A leucine sits in the middle of a patch of helices, with small residues beside it and charged ones farther out. It belongs to our target, an archaeal DUF4398 domain-containing protein, of which this sequence may be a single domain. The binder is a nanobody of 125 residues. Every structure here is modeled, and every verdict on binding is a prediction from the modeled interface, with nothing measured.

Here is the target: MADEKGGKQMAAFLIKKGDYLSGLAVTHAQSAEHEKAKKLYLQAASWYKKAGAEEKKKGAISLAREQASLEQEADK

And here is the starting nanobody: QVQLVESGGGSVQAGGSLRLSCAASGRTFSYYNMAWFRQAPGKERENVAVITWSKDKTYYAESVKGRFTISRDNAKNTVYLQMNSLKPEDTAVYYCAATGLFGGGLRRPERYAYWGQGTQVTVSS

A model of the two together, with the target as the first chain:
């Protein structure tokens, strides 16, 4: 069993990976690059899942879904 | 489209109060960090307050701490700025902003993807 300090450090590392990707997603969303933003949010969600960060994972998936909807609007 | 619409601006004498509201469209409001920024003529846009999507943290510019309160109502897709003890220096256009950023940097305007049109607040001495 992993010690609690090591588990907290690993989770923090994984969360930072997700957070970095969410920042990239925002940058692409600002530029109306919705497909790229969507993919980056889904990648962030994957890191959050590994970290056990359930609320951030749910948020990232929801934001990815929104980017998909915005992409459909842009494609009209 | 994600839209933010501010309201509640106006003119008030120094020492008075105003409450700004920002109504957001969309189903993802509860996952956005929300902020108020302001911009006075000839100055750079500056952060006034931030409220995180989890509601567990708020941040305030030092110049408004103790006088302004940011809050949110996720059921109404609305963020508020209660402004008390207003000073002429608070005169500015106030902007509501939203970001799906889960990391730090929430006081920087370039980290925000969506912006309202702004509402004017004028505080006369």
């Amino acid at each position: 069993m992993a010690d609690e300090k090591g588990g907290k450090q690993m989770a923090a590392f994984l969360i930072k990976k997700g957070d970095y990707l969410s920042g990239l997603a925002v940058t692409h969303a600002q530029s109306a690059e919705h497909e790229k933003a969507k993919k980056l949010y889904l990648q962030a969600a994957s890191w959050y899942k590994k970290a056990g960060a359930e609320e951030k994972k749910k948020g990232a998936i929801s934001l990815a879904r929104e980017q998909a909807s915005l992409e459909q609007e842009a494609d009209k | 489209q994600v839209q933010l619409v501010e309201s509640g601006g106006g003119s008030v004498q120094a020492g008075g109060s105003l409450r700004l509201s920002c109504a957001a469209s969309g189903r993802t409001f509860s996952y956005y960090n929300m902020a108020w920024f302001r911009q006075a003529p000839g100055k750079e846009r500056e952060n006034v307050a931030v409220i995180t999507w989890s509601k567990d943290k708020t941040y305030y510019a030092e110049s408004v701490k103790g006088r302004f309160t940011i809050s949110r109502d996720n059921a109404k897709n609305t963020v508020y700025l209660q402004m008390n003890s207003l000073k002429p220096e608070d005169t500015a256009v106030y902007y509501c902003a939203a970001t799906g950023l889960f990391g730090g940097g929430l006081r920087r305007p370039e980290r925000y993807a969506y912006w309202g049109q702004g509402t004017q607040v004028t505080v006369s001495s």

We number straight along each chain, without an antibody numbering scheme. The leucine is the target's L63, and the nanobody meets it with T28, Y31 and Y32 from CDR1 and F102 from CDR3. In CDR2, W53 lies against the target's E55 and K56, while CDR3 makes hydrogen bonds to the target's S22, Q30, Y41 and Q67. Each variant carries one or two swaps in the nanobody and is compared with the parent sequence, meaning the best design up to that point.

We begin in CDR3 with F102I. The phenylalanine nestles among the target's S22, Y48, G59, A60 and L63, and its backbone hydrogen-bonds to S22. The variant ranks worse. Isoleucine only grazes the target's D19, S22, G23 and V26, and the hydrogen bond is gone. A short, branched side chain probably cannot fill the space that a flat ring does, even though both are hydrophobic.

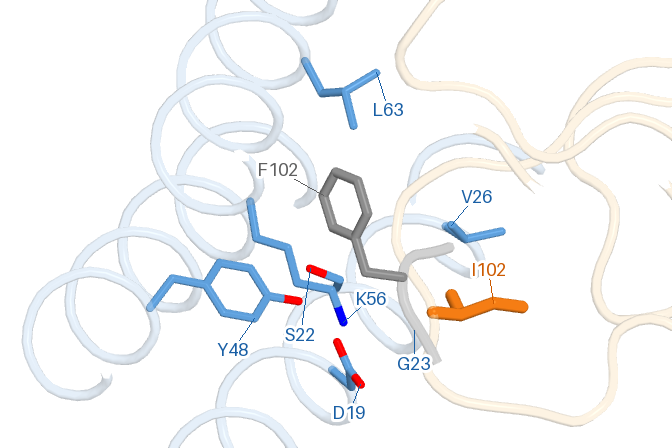
F102I is shown with the old side chain in gray, the new one in orange and target residues, including S22, Y48 and L63, in blue. Each close-up shows one of several predicted models, with close polar atoms joined by dashes; a bond that most other predictions lack is treated as absent in the text.

Next door is G103Y, replacing a glycine that just brushes the target's D19 and S22. This one ranks far worse. The model finds no convincing placement for the nanobody, so we have no new contacts to read. A large ring may be more than this part of the loop can accommodate.

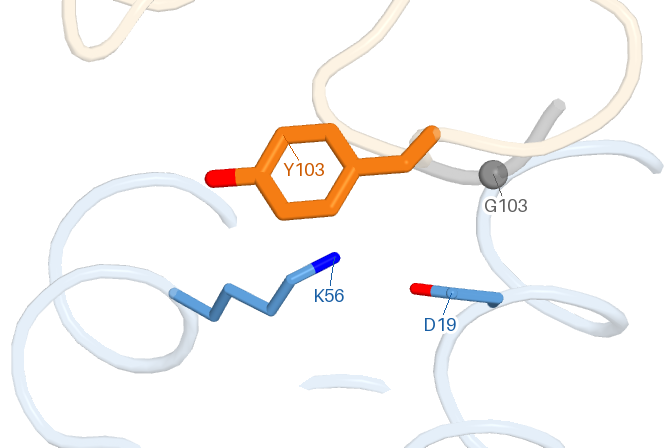
G103Y is shown with the target's D19 and K56.

On the other side of F102 we have L101R, where the leucine lightly touches the target's D19, S22, G23 and V26. Arginine ranks far worse, again without a dependable structure. A long, positively charged side chain seems a poor match for a spot so close to the target's glycine and valine.

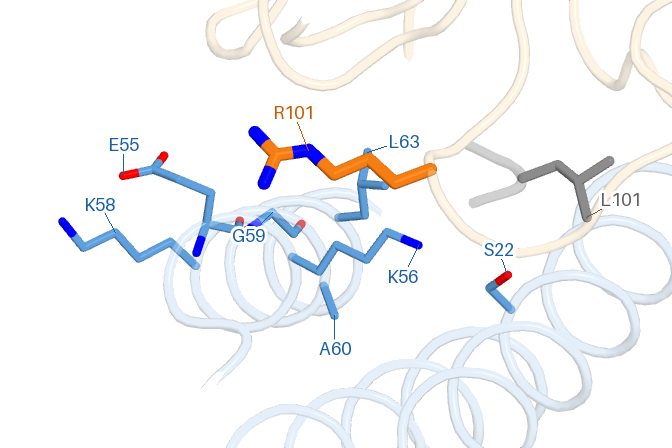
L101R, laid onto the parent's pose, is shown with target residues including S22, K56, K58 and L63.

Now to CDR1 and Y32E. The tyrosine does two jobs, leaning on the target's L63 and hydrogen-bonding to its E66. The ranking is far worse, and the complex becomes uncertain. Glutamate gives up the ring and would bring a negative charge toward E66, and either could be responsible.

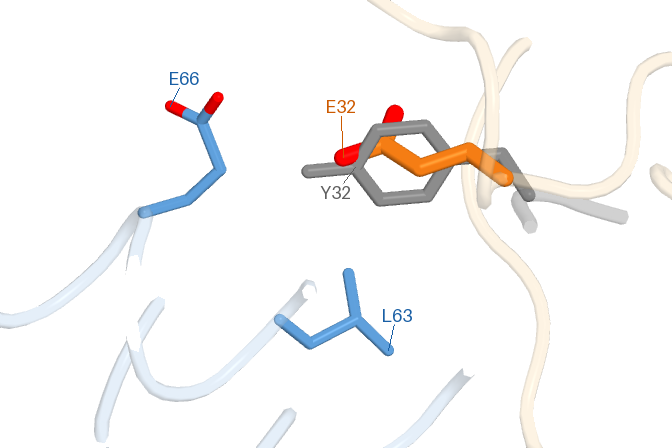
Y32E is shown with the target's L63 and E66.

E110S changes a CDR3 residue whose backbone hydrogen-bonds to the target's Q30. The variant ranks about level with the parent sequence, which stays as it is. Serine makes the same bond. Since the main chain supplies this contact, the glutamate side chain appears to add little.

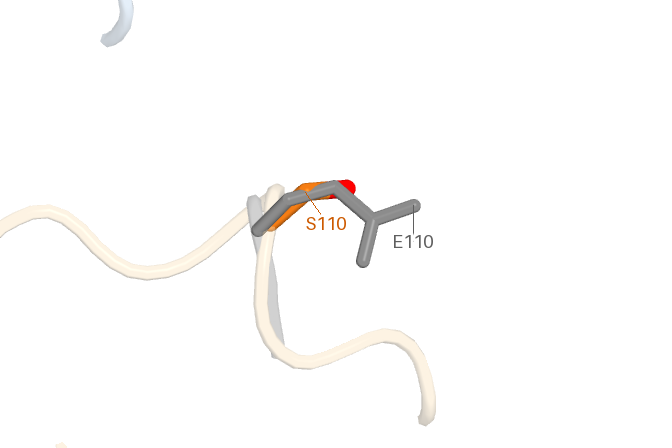
E110S is shown alone, with no target residue close enough to draw.

Then comes a pair, L101I/G103Q. Both old residues skim the target's D19 and S22, and the leucine also its G23 and V26. Together the swaps rank far worse. I101 now lies against the target's Y48, G59, A60 and L63, the surface F102 occupies in the parent, and its backbone bonds to the target's K56. Q103 makes only faint contact with the target's D19 and K56, and F102 picks up its G23 and V26. Hydrogen bonds vanish from the nanobody's Q1, G100 and F102 to the target's E73, Y41 and S22, respectively. The loop seems to have slipped out of register, though we cannot say which swap moves it.

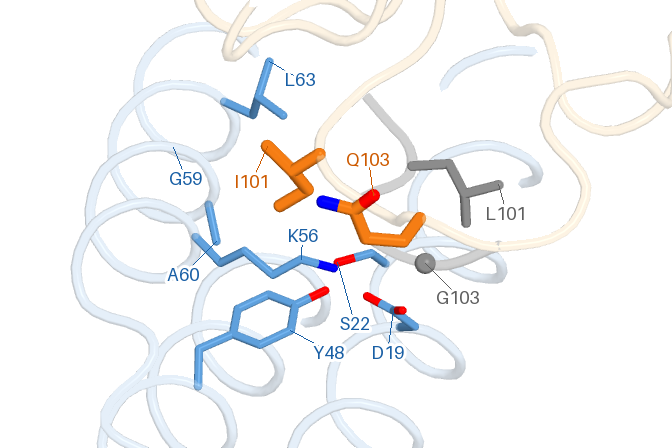
L101I/G103Q, with the old binder laid onto the new pose, is shown with target residues including D19, Y48, K56 and L63.

Y114F removes just a hydroxyl from a CDR3 tyrosine that hydrogen-bonds to the target's Q67. It ranks far worse, and no reliable pose emerges. The hydroxyl may matter for that bond or for the shape of the loop, and without a trustworthy structure we cannot tell which.

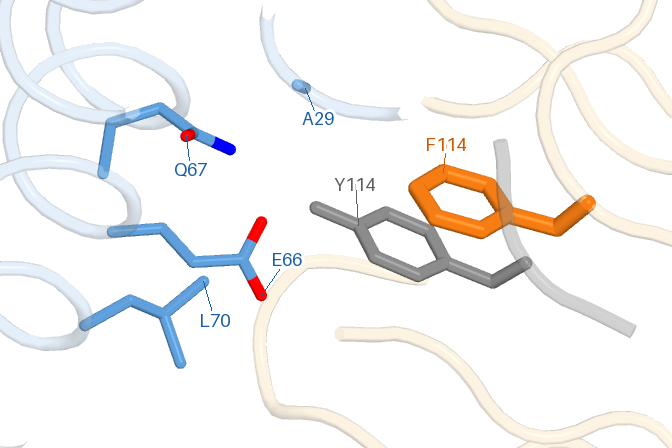
Y114F is shown with the target's A29, E66, Q67 and L70.

With Y32N we return to the tyrosine that meets the target's L63 and E66. Asparagine also ranks far worse, leaving the nanobody's position unsettled. Because it is neutral, charge repulsion cannot be the whole story here. More likely, the position needs a ring to cover L63 and enough reach to bond to E66.

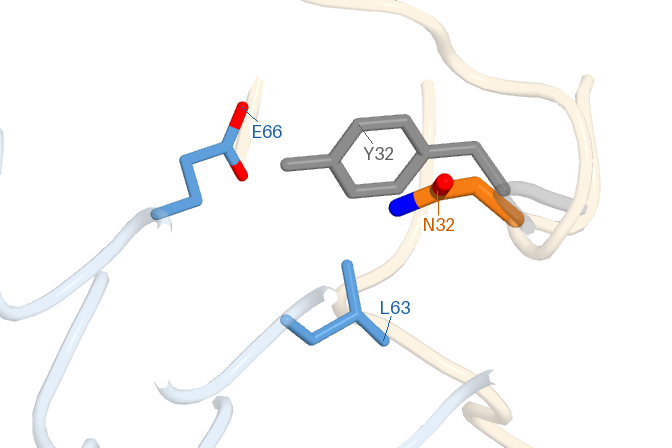
Y32N, laid onto the parent's pose, is shown with the target's L63 and E66.

A113R lengthens a CDR3 alanine that is only just in contact with the target's V26 and Q30. The result ranks far worse, with no credible arrangement of the two proteins. Arginine's large, charged tip may have nowhere suitable to go beside these uncharged residues.

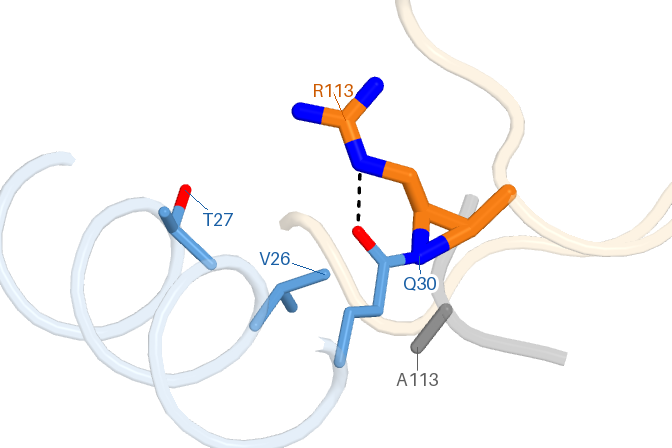
A113R is shown with the target's V26, T27 and Q30.

In G100V, the residue replaced is a CDR3 glycine whose backbone hydrogen-bonds to the target's Y41. Valine ranks far worse, and the model cannot settle on a complex. Glycine allows close approach and unusual backbone angles, and the loop plausibly needs one or both to reach Y41.

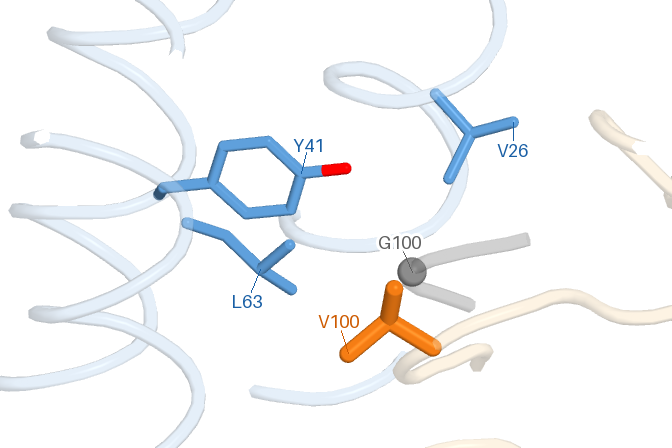
G100V is shown with the target's V26, Y41 and L63.

A113Q revisits the alanine at the edge of the target's V26 and Q30. This variant ranks better and becomes the parent sequence. Glutamine rests against V26, so a neutral side chain of moderate length apparently fills space that alanine leaves open, without arginine's bulk or charge. Elsewhere, the nanobody's T28 stops packing against the target's E66, and its Q1 and Y114 lose their hydrogen bonds to the target's E73 and Q67. That last bond is therefore dispensable here, which cautions us against using it alone to explain Y114F.

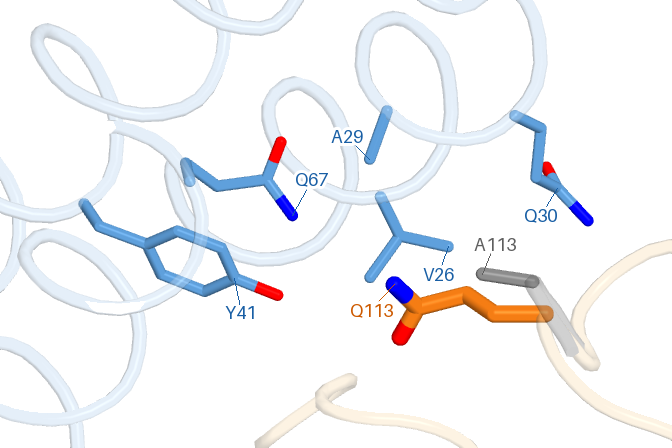
A113Q is shown with the target's V26, A29, Q30, Y41 and Q67.

On this parent we try Y32K/Y114F. The nanobody's Y32 sits against the target's L63 and E66 and bonds to the latter, while its Y114 now only skirts the target's E66 and L70. The pair ranks far worse and yields no pose we can trust. Lysine could in principle pair with E66, but it lacks the ring. Since Y114F has already fared badly alone, we cannot divide the blame.

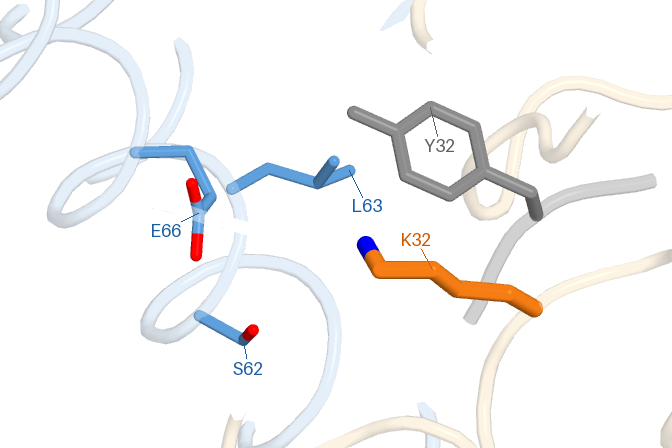
The Y32K swap is shown with the target's S62, L63 and E66.

L101S/G103D changes both neighbors of F102. The leucine is in slight contact with the target's S22, G23 and V26, and the glycine with its D19 and S22. The combination ranks better, so both swaps join Q113 in the parent sequence. S101 settles against the target's V26 and D103 against its D19, while F102 gains D19 and lets go of the target's A60. Compact polar residues may help the loop sit closer, but neither swap is tested alone. An aspartate beside an aspartate is hardly what charge would suggest, and the contacts do not explain why it is accepted.

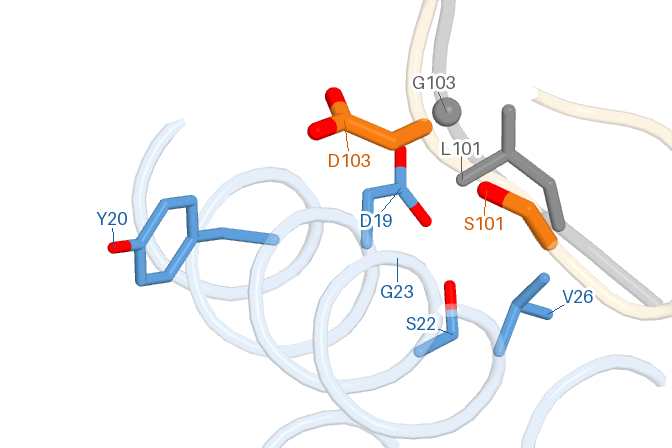
L101S/G103D is shown with the target's D19, Y20, S22, G23 and V26.

Farther along CDR3 is Y112T, at a tyrosine that bonds to the target's Q30 through its backbone. Threonine ranks far worse. Yet the bond survives, and the only loss is between the nanobody's Y31 and the target's K58. The contacts hardly account for such a drop. Perhaps the ring supports the fold of the loop itself.

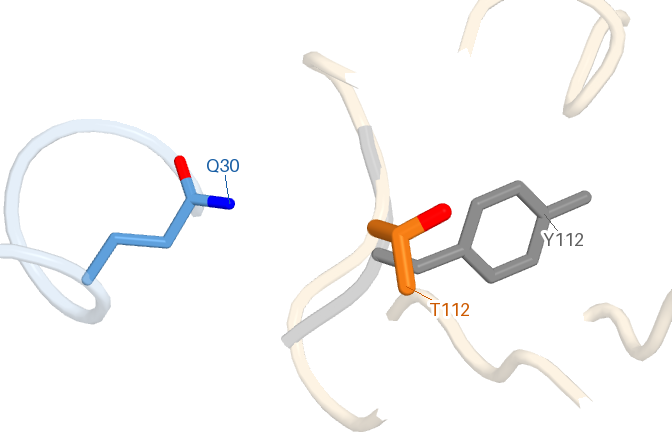
Y112T is shown with the target's Q30.

Over in CDR2, S54F replaces a serine that has no consistent contact with the target. It ranks better, and F54 is carried into the parent sequence. The new ring joins W53 against the target's E55 and K56. Glutamate and lysine have nonpolar stems below their charged tips, and these probably give the ring a surface to lie on. Meanwhile F102 regains the target's A60, and the nanobody's T28 gives up its packing against the target's S62 and its hydrogen bond to E66.

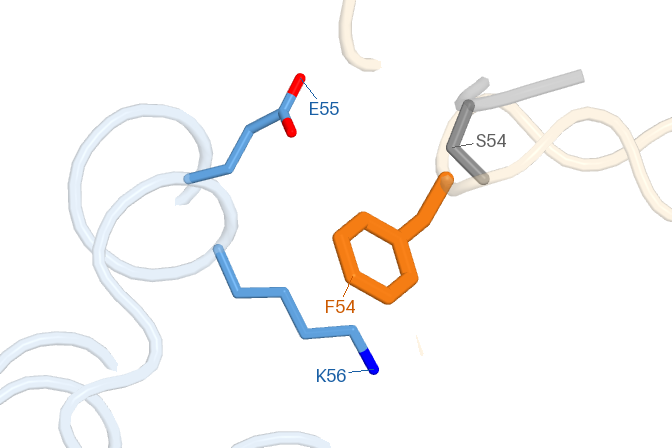
S54F is shown with the target's E55 and K56.

G100Q/Y114R alters the glycine bonded to the target's Y41 and the tyrosine at the fringe of the target's E66 and L70. This variant ranks far worse, and its binding mode is unresolved. That agrees with the earlier single swaps at both positions, although either change could be enough here.

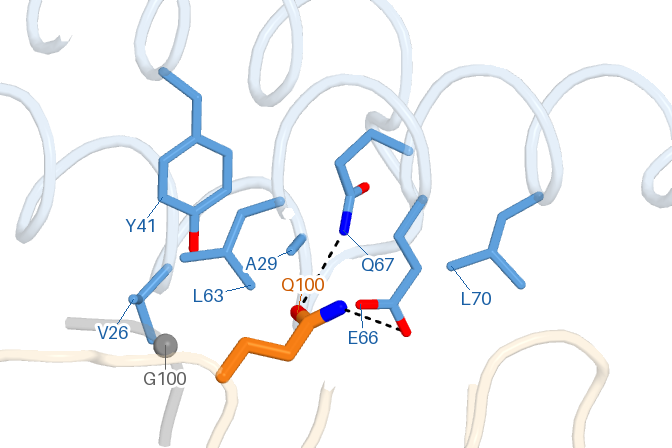
The G100Q swap is shown with target residues including V26, Y41, L63 and Q67.

S101T adds a methyl group to the serine resting on the target's V26. The variant ranks worse than its parent. Threonine keeps that contact, but W53 comes away from the target's E55. The contacts give no direct explanation, though a branch so near the backbone might nudge the loop, in keeping with the poor showing of larger residues here.

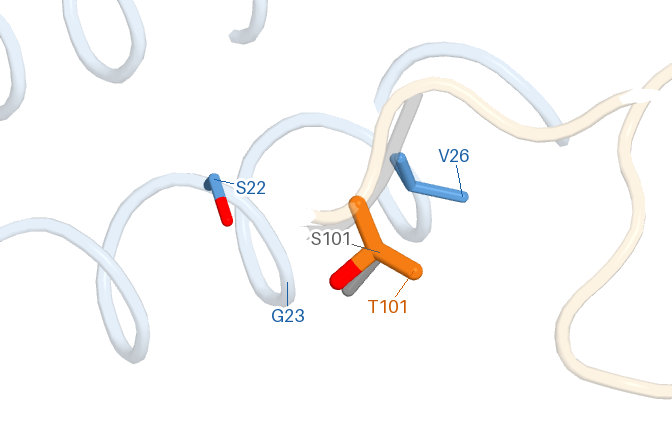
S101T is shown with the target's S22, G23 and V26.

Y112V takes us back to the tyrosine whose main chain bonds to the target's Q30. With valine, the design ranks far worse. The nanobody shifts, V112 has no lasting contact, and W53, S101 and D103 lose their hold on the target's E55, V26 and D19, respectively. A polar and a nonpolar branched residue have now both fared badly, which suggests that the aromatic side chain helps position the loop.

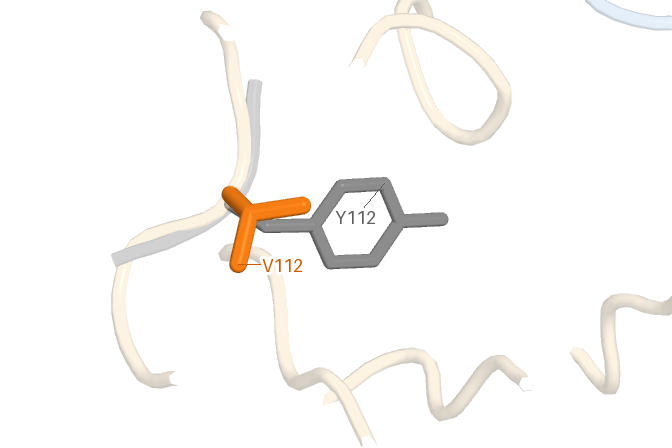
Y112V is shown with the old binder laid onto the new pose and no target residue close enough to draw.

D103K reverses the charge of the aspartate lying against the target's D19. It ranks far worse, and the model offers no secure pose. We might have expected a salt bridge to D19, but size may count for more. Tyrosine, lysine and glutamine, the last in a pair, all appear here in poorly ranked variants, whereas the smaller glycine and aspartate are accommodated.

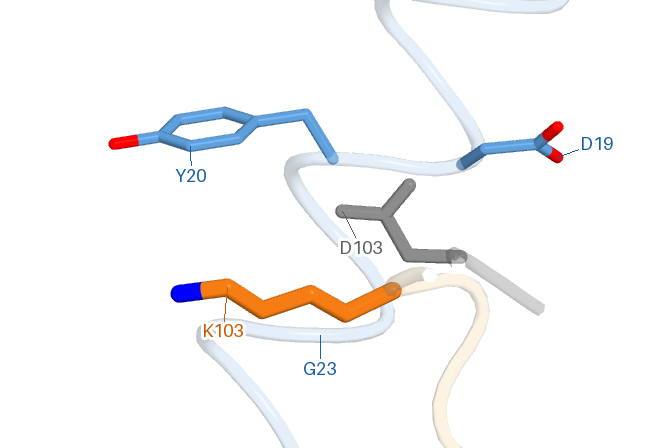
D103K, laid onto the parent's pose, is shown with the target's D19, Y20 and G23.

The best design overall is thus S54F/L101S/G103D/A113Q. It ranks far better than the starting nanobody, and its interface is predicted with confidence.

Its sequence is: QVQLVESGGGSVQAGGSLRLSCAASGRTFSYYNMAWFRQAPGKERENVAVITWFKDKTYYAESVKGRFTISRDNAKNTVYLQMNSLKPEDTAVYYCAATGSFDGGLRRPERYQYWGQGTQVTVSS

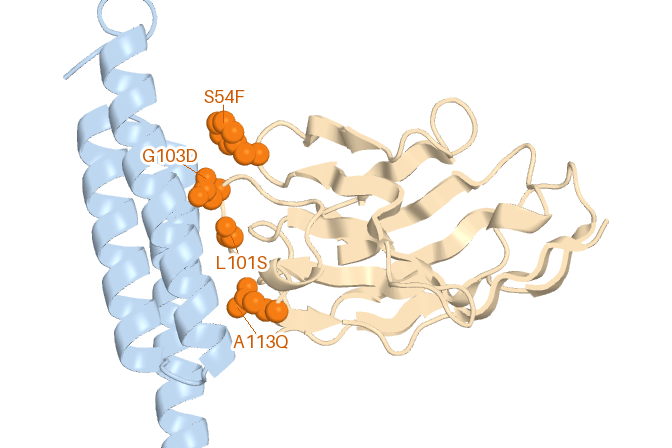
The final complex is shown with the target in pale blue, the binder in pale orange and the side chains that differ from the start as orange spheres.

So what does this target want from a binder? The predictions favor aromatic rings over its helices. The nanobody's F102 fills the space among the target's S22, Y48, G59, A60 and L63. Its Y32 covers L63 and bonds to the target's E66, with Y31 alongside, and its W53 and F54 lie on the target's E55 and K56.

Around F102, the predictions favor small residues: glycine at 100, whose backbone bonds to the target's Y41, and serine at 101 together with aspartate at 103. At the nanobody's position 113 they favor a neutral glutamine against the target's V26. Its tyrosines at 112 and 114 are best kept, although their contacts do not fully show why, while 110 accepts serine as readily as glutamate.

What the predictions discourage is trading away the rings at 32, 102 and 112, putting bulky or branched side chains beside F102, and adding long, positively charged residues at the CDR3 positions tried, even where an acidic target residue seems to invite one.